# Tuning a nanobody against RusA, one mutation at a time

The target is endodeoxyribonuclease RusA: MKIVLNGVPPSLNRFAGRKNTWKYRDAKKQWSDAVYMACMAQRPYETLEKAMVRIDYYFPDRRRRDADNYAGKFLHDGLAHAKVIQDDDFAHLCTAVHGHVDRDNPRTEITVMRMVQE

The starting binder is a 122-residue nanobody: EVQLVESGGGLVQPGGSLTLSCAASGFSVSDSIMAWYRQAPGKKRELVAGIVSDGNTAYMDSVKGRFTISRDNAKNSVYLQMNSLRAEDTAVYYCAANVNGDEDYDNFFDYWGQGTLVTVSS

Folding the sequences together gives this model.
């Protein structure tokens, strides 16, 4: 399964501190819901018990960005809510995040693959 | 009191176009997740297109490149532009909204319109 969303989620460090709790909740909902809707439009699919998720961010500029602030929290939540993956914990999810630059088409690409184990 | 009123359905020939409209009241479409569903006779209701508050859109595979969801925040309305219509697009089309942001993904859409019939036939 492949999902393409316009733009890139905000950096998690933007929500550091107690004053931004409502902004964090709104961002989580917006990005989780965007993933949910994109998945639902691709039904039917089977729920993956264990999944490899690759996230490719295409940033609009070359500003320094630390990968720890772009771990994909909101995107994993959306995949779990849509039941593409069973859960977004380490028992069910292996995830990798890659950063790129595309000034003309900033976007987030999510690729979900079944993990073959045992 | 939330209301969704669809319009723009009708009879159209294969290859034709229609624009569906959904006028919303009692909430702001800009803060909500809006979607179009359709239901053909004897089939389950299916998601056709959705638009999230940040402007991200989703489409079912069979309508990608032919249908476009959009919204007009000033008119508090959502649209579905349907191009290159086919017989299999014949259905009742419903506007749906997730207004309160409750994360009940089993009943994700809280409000539904009455539907507008689209018939694609020679």

The site centres on a helical stretch of RusA, where polar Gln30 and Asp33 lead into a largely hydrophobic surface of Ala34, Tyr36, Met37, Ala38, Met40 and Ala41. The nanobody's CDR2 reaches across it to a target strand bearing Leu5 and Asn6, while CDR3 extends toward target His81 and Lys83. Numbering is sequential along each chain and follows no antibody scheme.

All structures and binding changes here are computed, not measured. Each variant makes one mutation in the template, the best nanobody so far.

## 1. Leucine in place of Ala35

With leucine in place of Ala35, predicted binding to RusA is worse. This CDR1 alanine only grazes target Met37, and the variant cannot be placed reliably on the target. A larger side chain may simply lack room here, and the template keeps alanine.

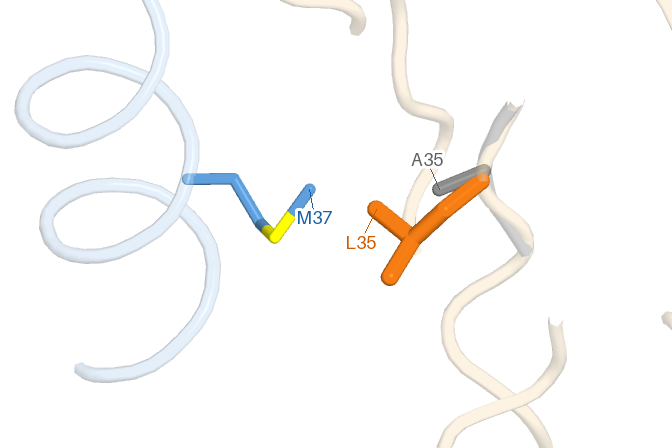
Leucine (orange) in place of Ala35 (gray) near target Met37 (blue), with the variant laid onto the template's pose. Throughout, dashed lines are the polar contacts of just the one model drawn; the description keeps to bonds found in a majority of the models.

## 2. Proline in place of Tyr105

Computed against the template, proline in place of Tyr105 is negative for binding. The CDR3 tyrosine hydrogen-bonds to target Asp33 and His81, rests against Tyr36 and His81, and has a backbone hydrogen bond with Tyr36. The variant yields no dependable binding geometry, plausibly because proline removes the aromatic ring and hydroxyl while constraining the loop. Tyrosine stays.

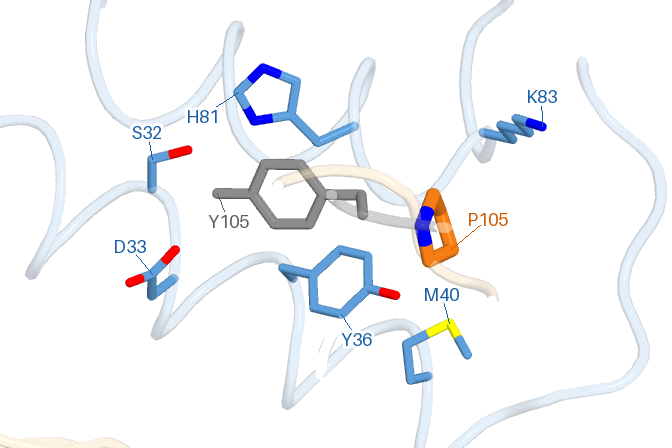
Proline in place of Tyr105, laid onto the template's pose near target Asp33, Tyr36, Met40 and His81.

## 3. Isoleucine in place of Asn56

Against the template, isoleucine in place of Asn56 gives stronger predicted binding. The CDR2 asparagine touches target Leu5 and Asn6 and hydrogen-bonds to the Asn6 backbone. Isoleucine gives up that bond but nestles among Leu5, Gln30, Trp31 and Ala34, suggesting that the space between strand and helix prefers a hydrophobic occupant.

Nearby, binder Ser53 gains two hydrogen bonds with target Gln30, and binder Val52 now touches that residue too. Binder Val52 and Phe108 lose contact with target Met37. This variant becomes the template.

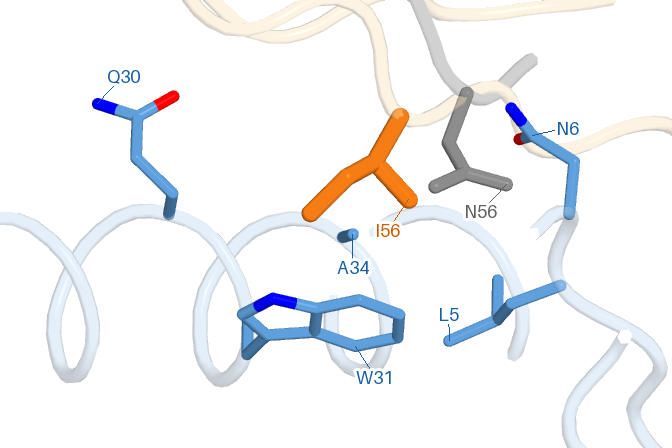
Isoleucine in place of Asn56, with target Leu5, Asn6, Gln30, Trp31 and Ala34.

## 4. Tyrosine in place of Ser53

For tyrosine in place of Ser53, the computed verdict is a severely impaired binder. Serine holds target Gln30 through both side-chain and backbone hydrogen bonds, whereas the variant has no trustworthy pose. Tyrosine also carries a hydroxyl, but its bulky ring probably puts that group out of position. Serine is retained.

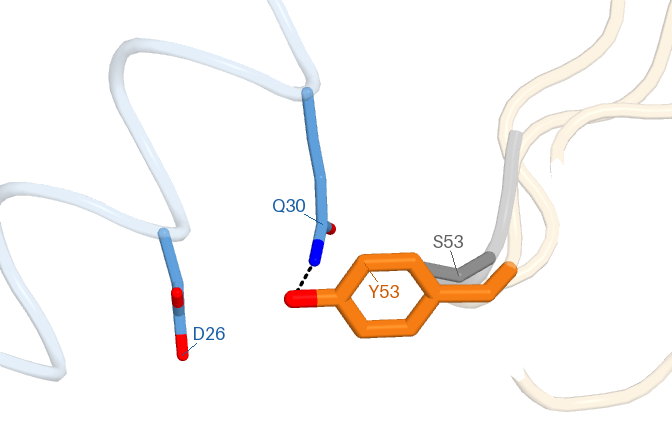
Tyrosine in place of Ser53, with target Asp26 and Gln30.

## 5. Isoleucine in place of Phe108

With isoleucine in place of Phe108, predicted affinity is far lower than the template's. The CDR3 phenylalanine lies against target Asp33 and Tyr36, and without it the nanobody's placement becomes uncertain. Both side chains are hydrophobic, so the difference is probably shape: a short, branched group cannot cover the same surface as a flat ring. The mutation is dropped.

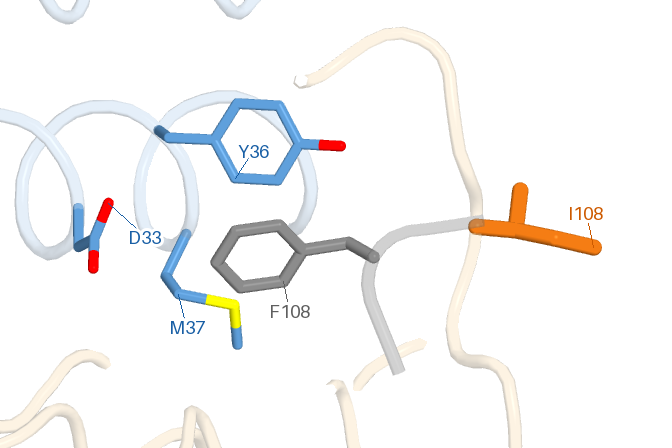
Isoleucine in place of Phe108, with target Asp33, Tyr36 and Met37.

## 6. Alanine in place of Asp54

For this nanobody, alanine in place of Asp54 greatly helps predicted binding. Either residue at this CDR2 position touches target Gln30 and makes a backbone hydrogen bond with it. Elsewhere, binder framework residue Asp61 gains contact with target Gln42.

Since the local contacts persist, the benefit may come from removing a negative charge, which is costly to draw out of water without a positive partner. Ala54 joins Ile56 in the template.

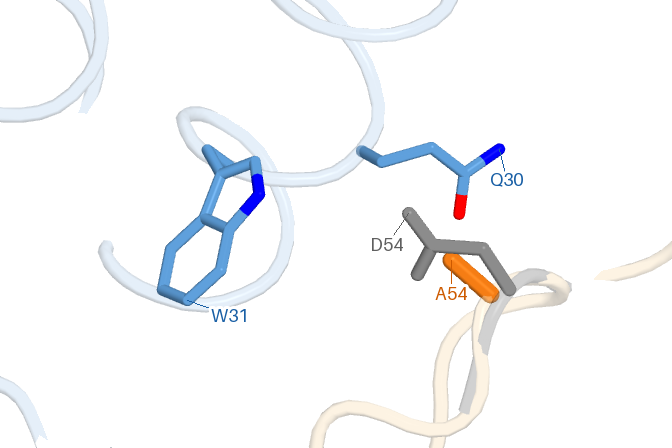
Alanine in place of Asp54, with target Gln30 and Trp31.

## 7. Threonine in place of Asp31

With threonine in place of Asp31, modelled binding is essentially unaffected. Neither residue at this CDR1 position keeps a lasting contact with RusA, so removing this charge apparently matters little. The template keeps aspartate.

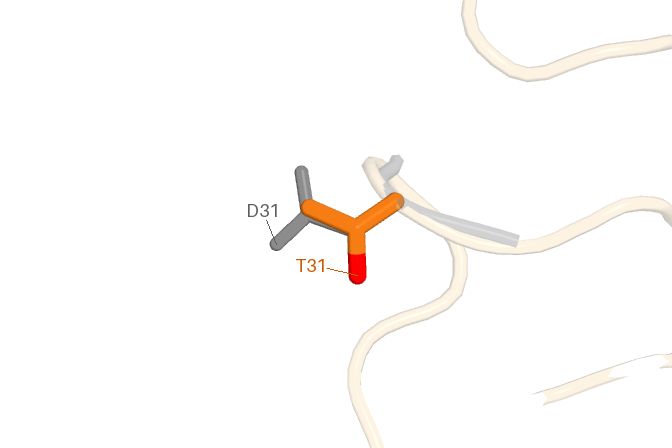
Threonine in place of Asp31, with no target residue near enough to draw.

## 8. Lysine in place of Asp110

Lysine in place of Asp110, computed against the template, is positive for binding. Neither CDR3 side chain steadily engages the target, and binder Tyr105 loses its hydrogen bond to target His81, so the contacts do not explain the gain. Reversing a charge in this acidic loop might alter its shape or its longer-range electrostatics. Lys110 is carried forward.

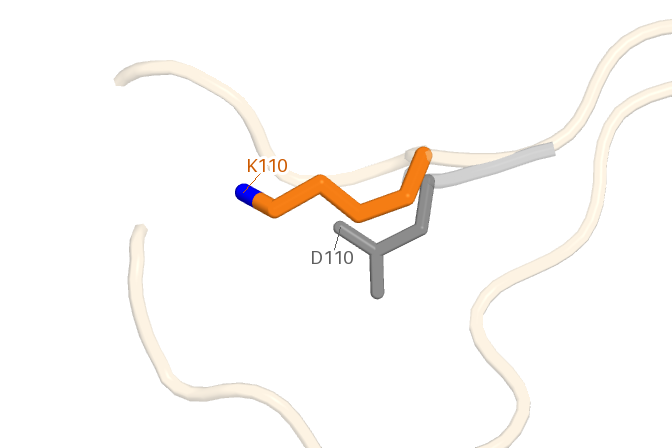
Lysine in place of Asp110, with no target residue close enough to show.

## 9. Tryptophan in place of Ile51

Compared with the template, tryptophan in place of Ile51 gives weaker predicted binding. Isoleucine just brushes target Met37, and tryptophan makes no consistent contact. Binder Val52 and Phe108 regain contact with Met37, but binder Ser53 and Ala54 lose their backbone hydrogen bonds to target Gln30, and Ala54 stops resting against it. The large ring seems to nudge CDR2 out of position, and isoleucine stays.

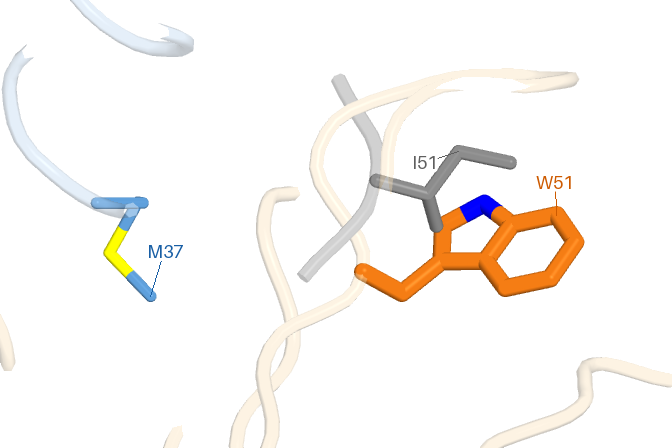
Tryptophan in place of Ile51, with target Met37.

## 10. Phenylalanine in place of Tyr59

The predicted verdict on phenylalanine in place of Tyr59 is a roughly equivalent binder. Both rings at this CDR2 position only skim target Ala41, which suggests that the hydroxyl adds little to the interface. The template is unchanged.

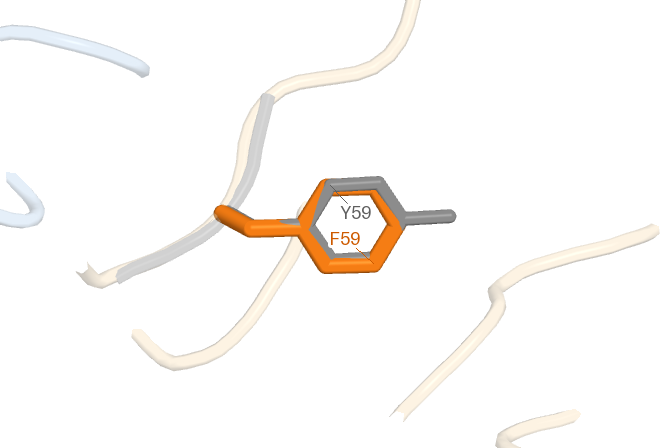
Phenylalanine in place of Tyr59, with no target residue within drawing range.

## 11. Aspartate in place of Ala54

Putting aspartate back in place of Ala54 lowers predicted affinity relative to the template. The packing and backbone hydrogen bond with target Gln30 survive, but the carboxylate sits close to target Asp26. Repulsion between the two acids would account for both this result and variant 6. Alanine remains.

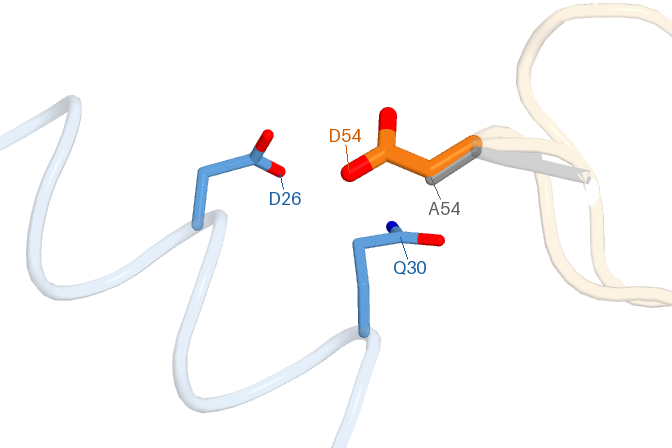
Aspartate in place of Ala54, with target Asp26 and Gln30.

## 12. Glutamate in place of Phe109

For this binder, glutamate in place of Phe109 strongly hinders predicted binding. The phenylalanine has only a glancing contact with target Met37, yet the variant finds no convincing pose. The ring may support CDR3 from within, or a charge may be unwelcome beside the methionine. Phenylalanine is kept.

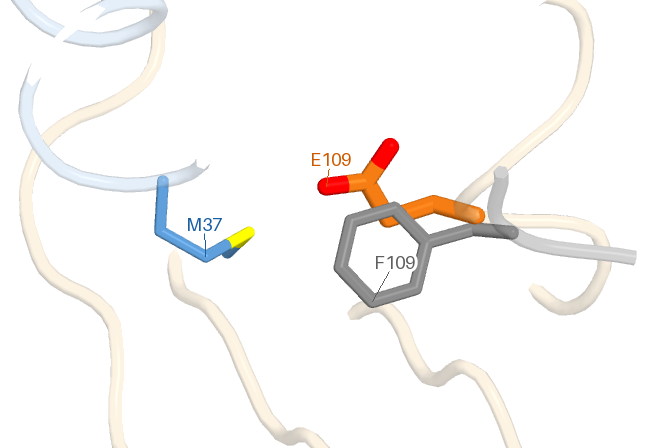
Glutamate in place of Phe109, with target Met37.

## 13. Methionine in place of Phe108

With methionine in place of Phe108, binding is predicted to be much worse. Methionine still meets target Asp33 and Tyr36, so the contact partners alone do not explain the loss. Together with variant 5, this suggests that the position needs a broad, rigid aromatic face. Phe108 stays.

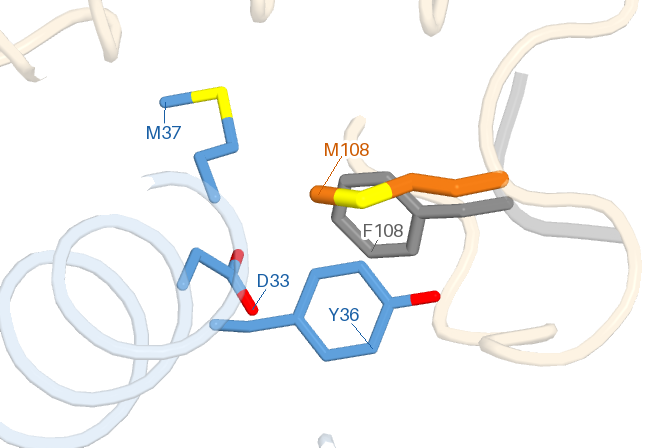
Methionine in place of Phe108, with target Asp33, Tyr36 and Met37.

## 14. Histidine in place of Tyr105

Computed against the template, histidine in place of Tyr105 is strongly negative for binding. Tyrosine's hydrogen bonds with target Asp33 and Tyr36, and its packing against Tyr36 and His81, give way to a hydrogen bond with target Arg43. Binder Gly101 also loses its backbone bond to target Lys29, and binder Phe108 parts from target Asp33. The smaller ring probably cannot span tyrosine's partners, unsettling the loop. The template keeps tyrosine.

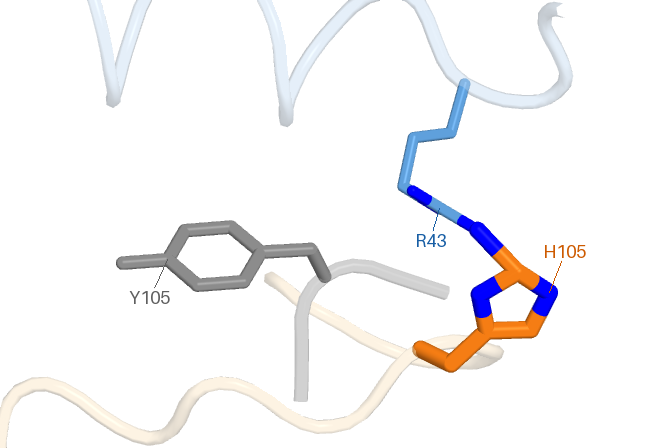
Histidine in place of Tyr105 near target Arg43, with the template laid onto the variant's pose.

## 15. Aspartate in place of Ser53

Against the template, aspartate in place of Ser53 gives weaker modelled binding. It preserves both hydrogen bonds with target Gln30 but brings a negative charge near target Asp26. As at binder position 54, repulsion is the likely cost, even with the hydrogen bonds intact. Serine remains.

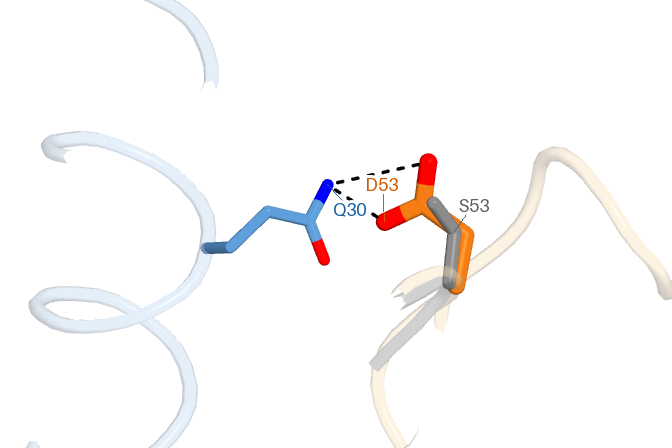
Aspartate in place of Ser53, with target Gln30.

## 16. Glycine in place of Glu103

For glycine in place of Glu103, the computed verdict is an impaired binder. The CDR3 glutamate lightly touches target Lys29, while glycine has no stable contact. Binder Gly101 loses its backbone bond to that lysine, although binder Tyr105 regains its bond to target His81 and binder Phe108 its contact with target Met37. Lost charge attraction or a floppier loop could outweigh those gains. Glutamate stays.

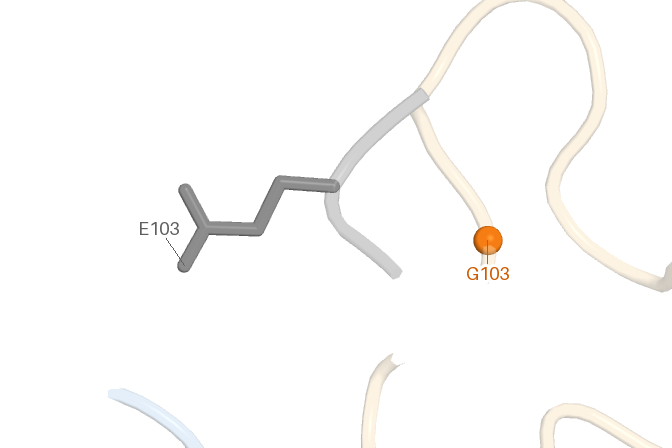
Glycine in place of Glu103, with the template laid onto the variant's pose and no target residue near enough to draw.

## 17. Valine in place of Ile56

With valine in place of Ile56, expected affinity is far lower than the template's. Valine still reaches target Leu5, Trp31 and Ala34 but no longer touches Gln30. So large a penalty for one carbon suggests that filling this space matters, beyond simply being hydrophobic. Isoleucine is retained.

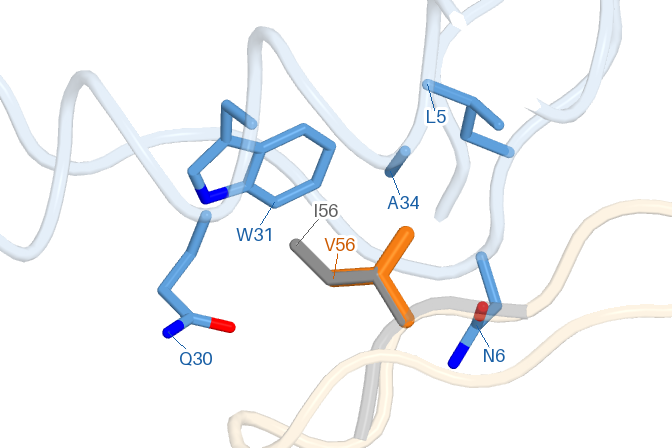
Valine in place of Ile56, with target Leu5, Asn6, Gln30, Trp31 and Ala34.

## The best design and what RusA favors

The best design is variant 8, which combines isoleucine in place of Asn56, alanine in place of Asp54 and lysine in place of Asp110. Its interface is modelled with confidence, and its predicted binding is far better than the starting nanobody's.

Its sequence is: EVQLVESGGGLVQPGGSLTLSCAASGFSVSDSIMAWYRQAPGKKRELVAGIVSAGITAYMDSVKGRFTISRDNAKNSVYLQMNSLRAEDTAVYYCAANVNGDEDYDNFFKYWGQGTLVTVSS

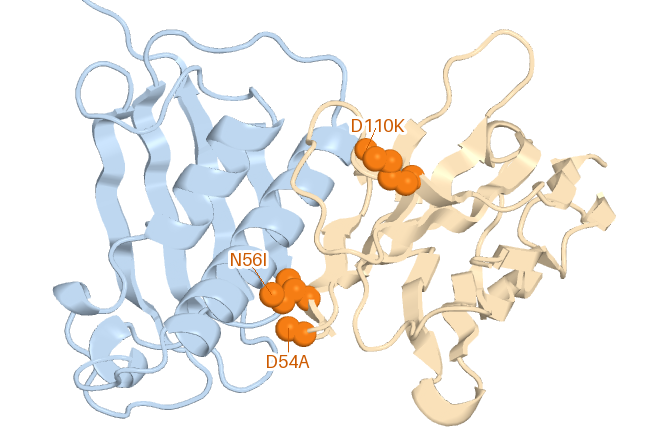
The final complex, with RusA in pale blue, the nanobody in pale orange and the side chains that differ from the start as orange spheres.

In CDR2, the predictions favor a hydrophobic side chain with isoleucine's reach at position 56, filling the space among target Leu5, Gln30, Trp31 and Ala34. They favor small, uncharged residues at 53 and 54, where serine and alanine hold target Gln30. Acids there, close to target Asp26, are best avoided, as is added bulk at binder positions 35, 51 and 53.

In CDR3, they favor tyrosine at 105 and phenylalanine at 108 against target Asp33 and Tyr36, where even moderately similar substitutes fare badly. They also prefer Glu103, Phe109 and Lys110 in the binder, despite little or no direct contact. Overall, the predictions favor a nanobody that grips the RusA helix with an aromatic CDR3 on one side and a snug CDR2, free of negative charge at its tip, on the other.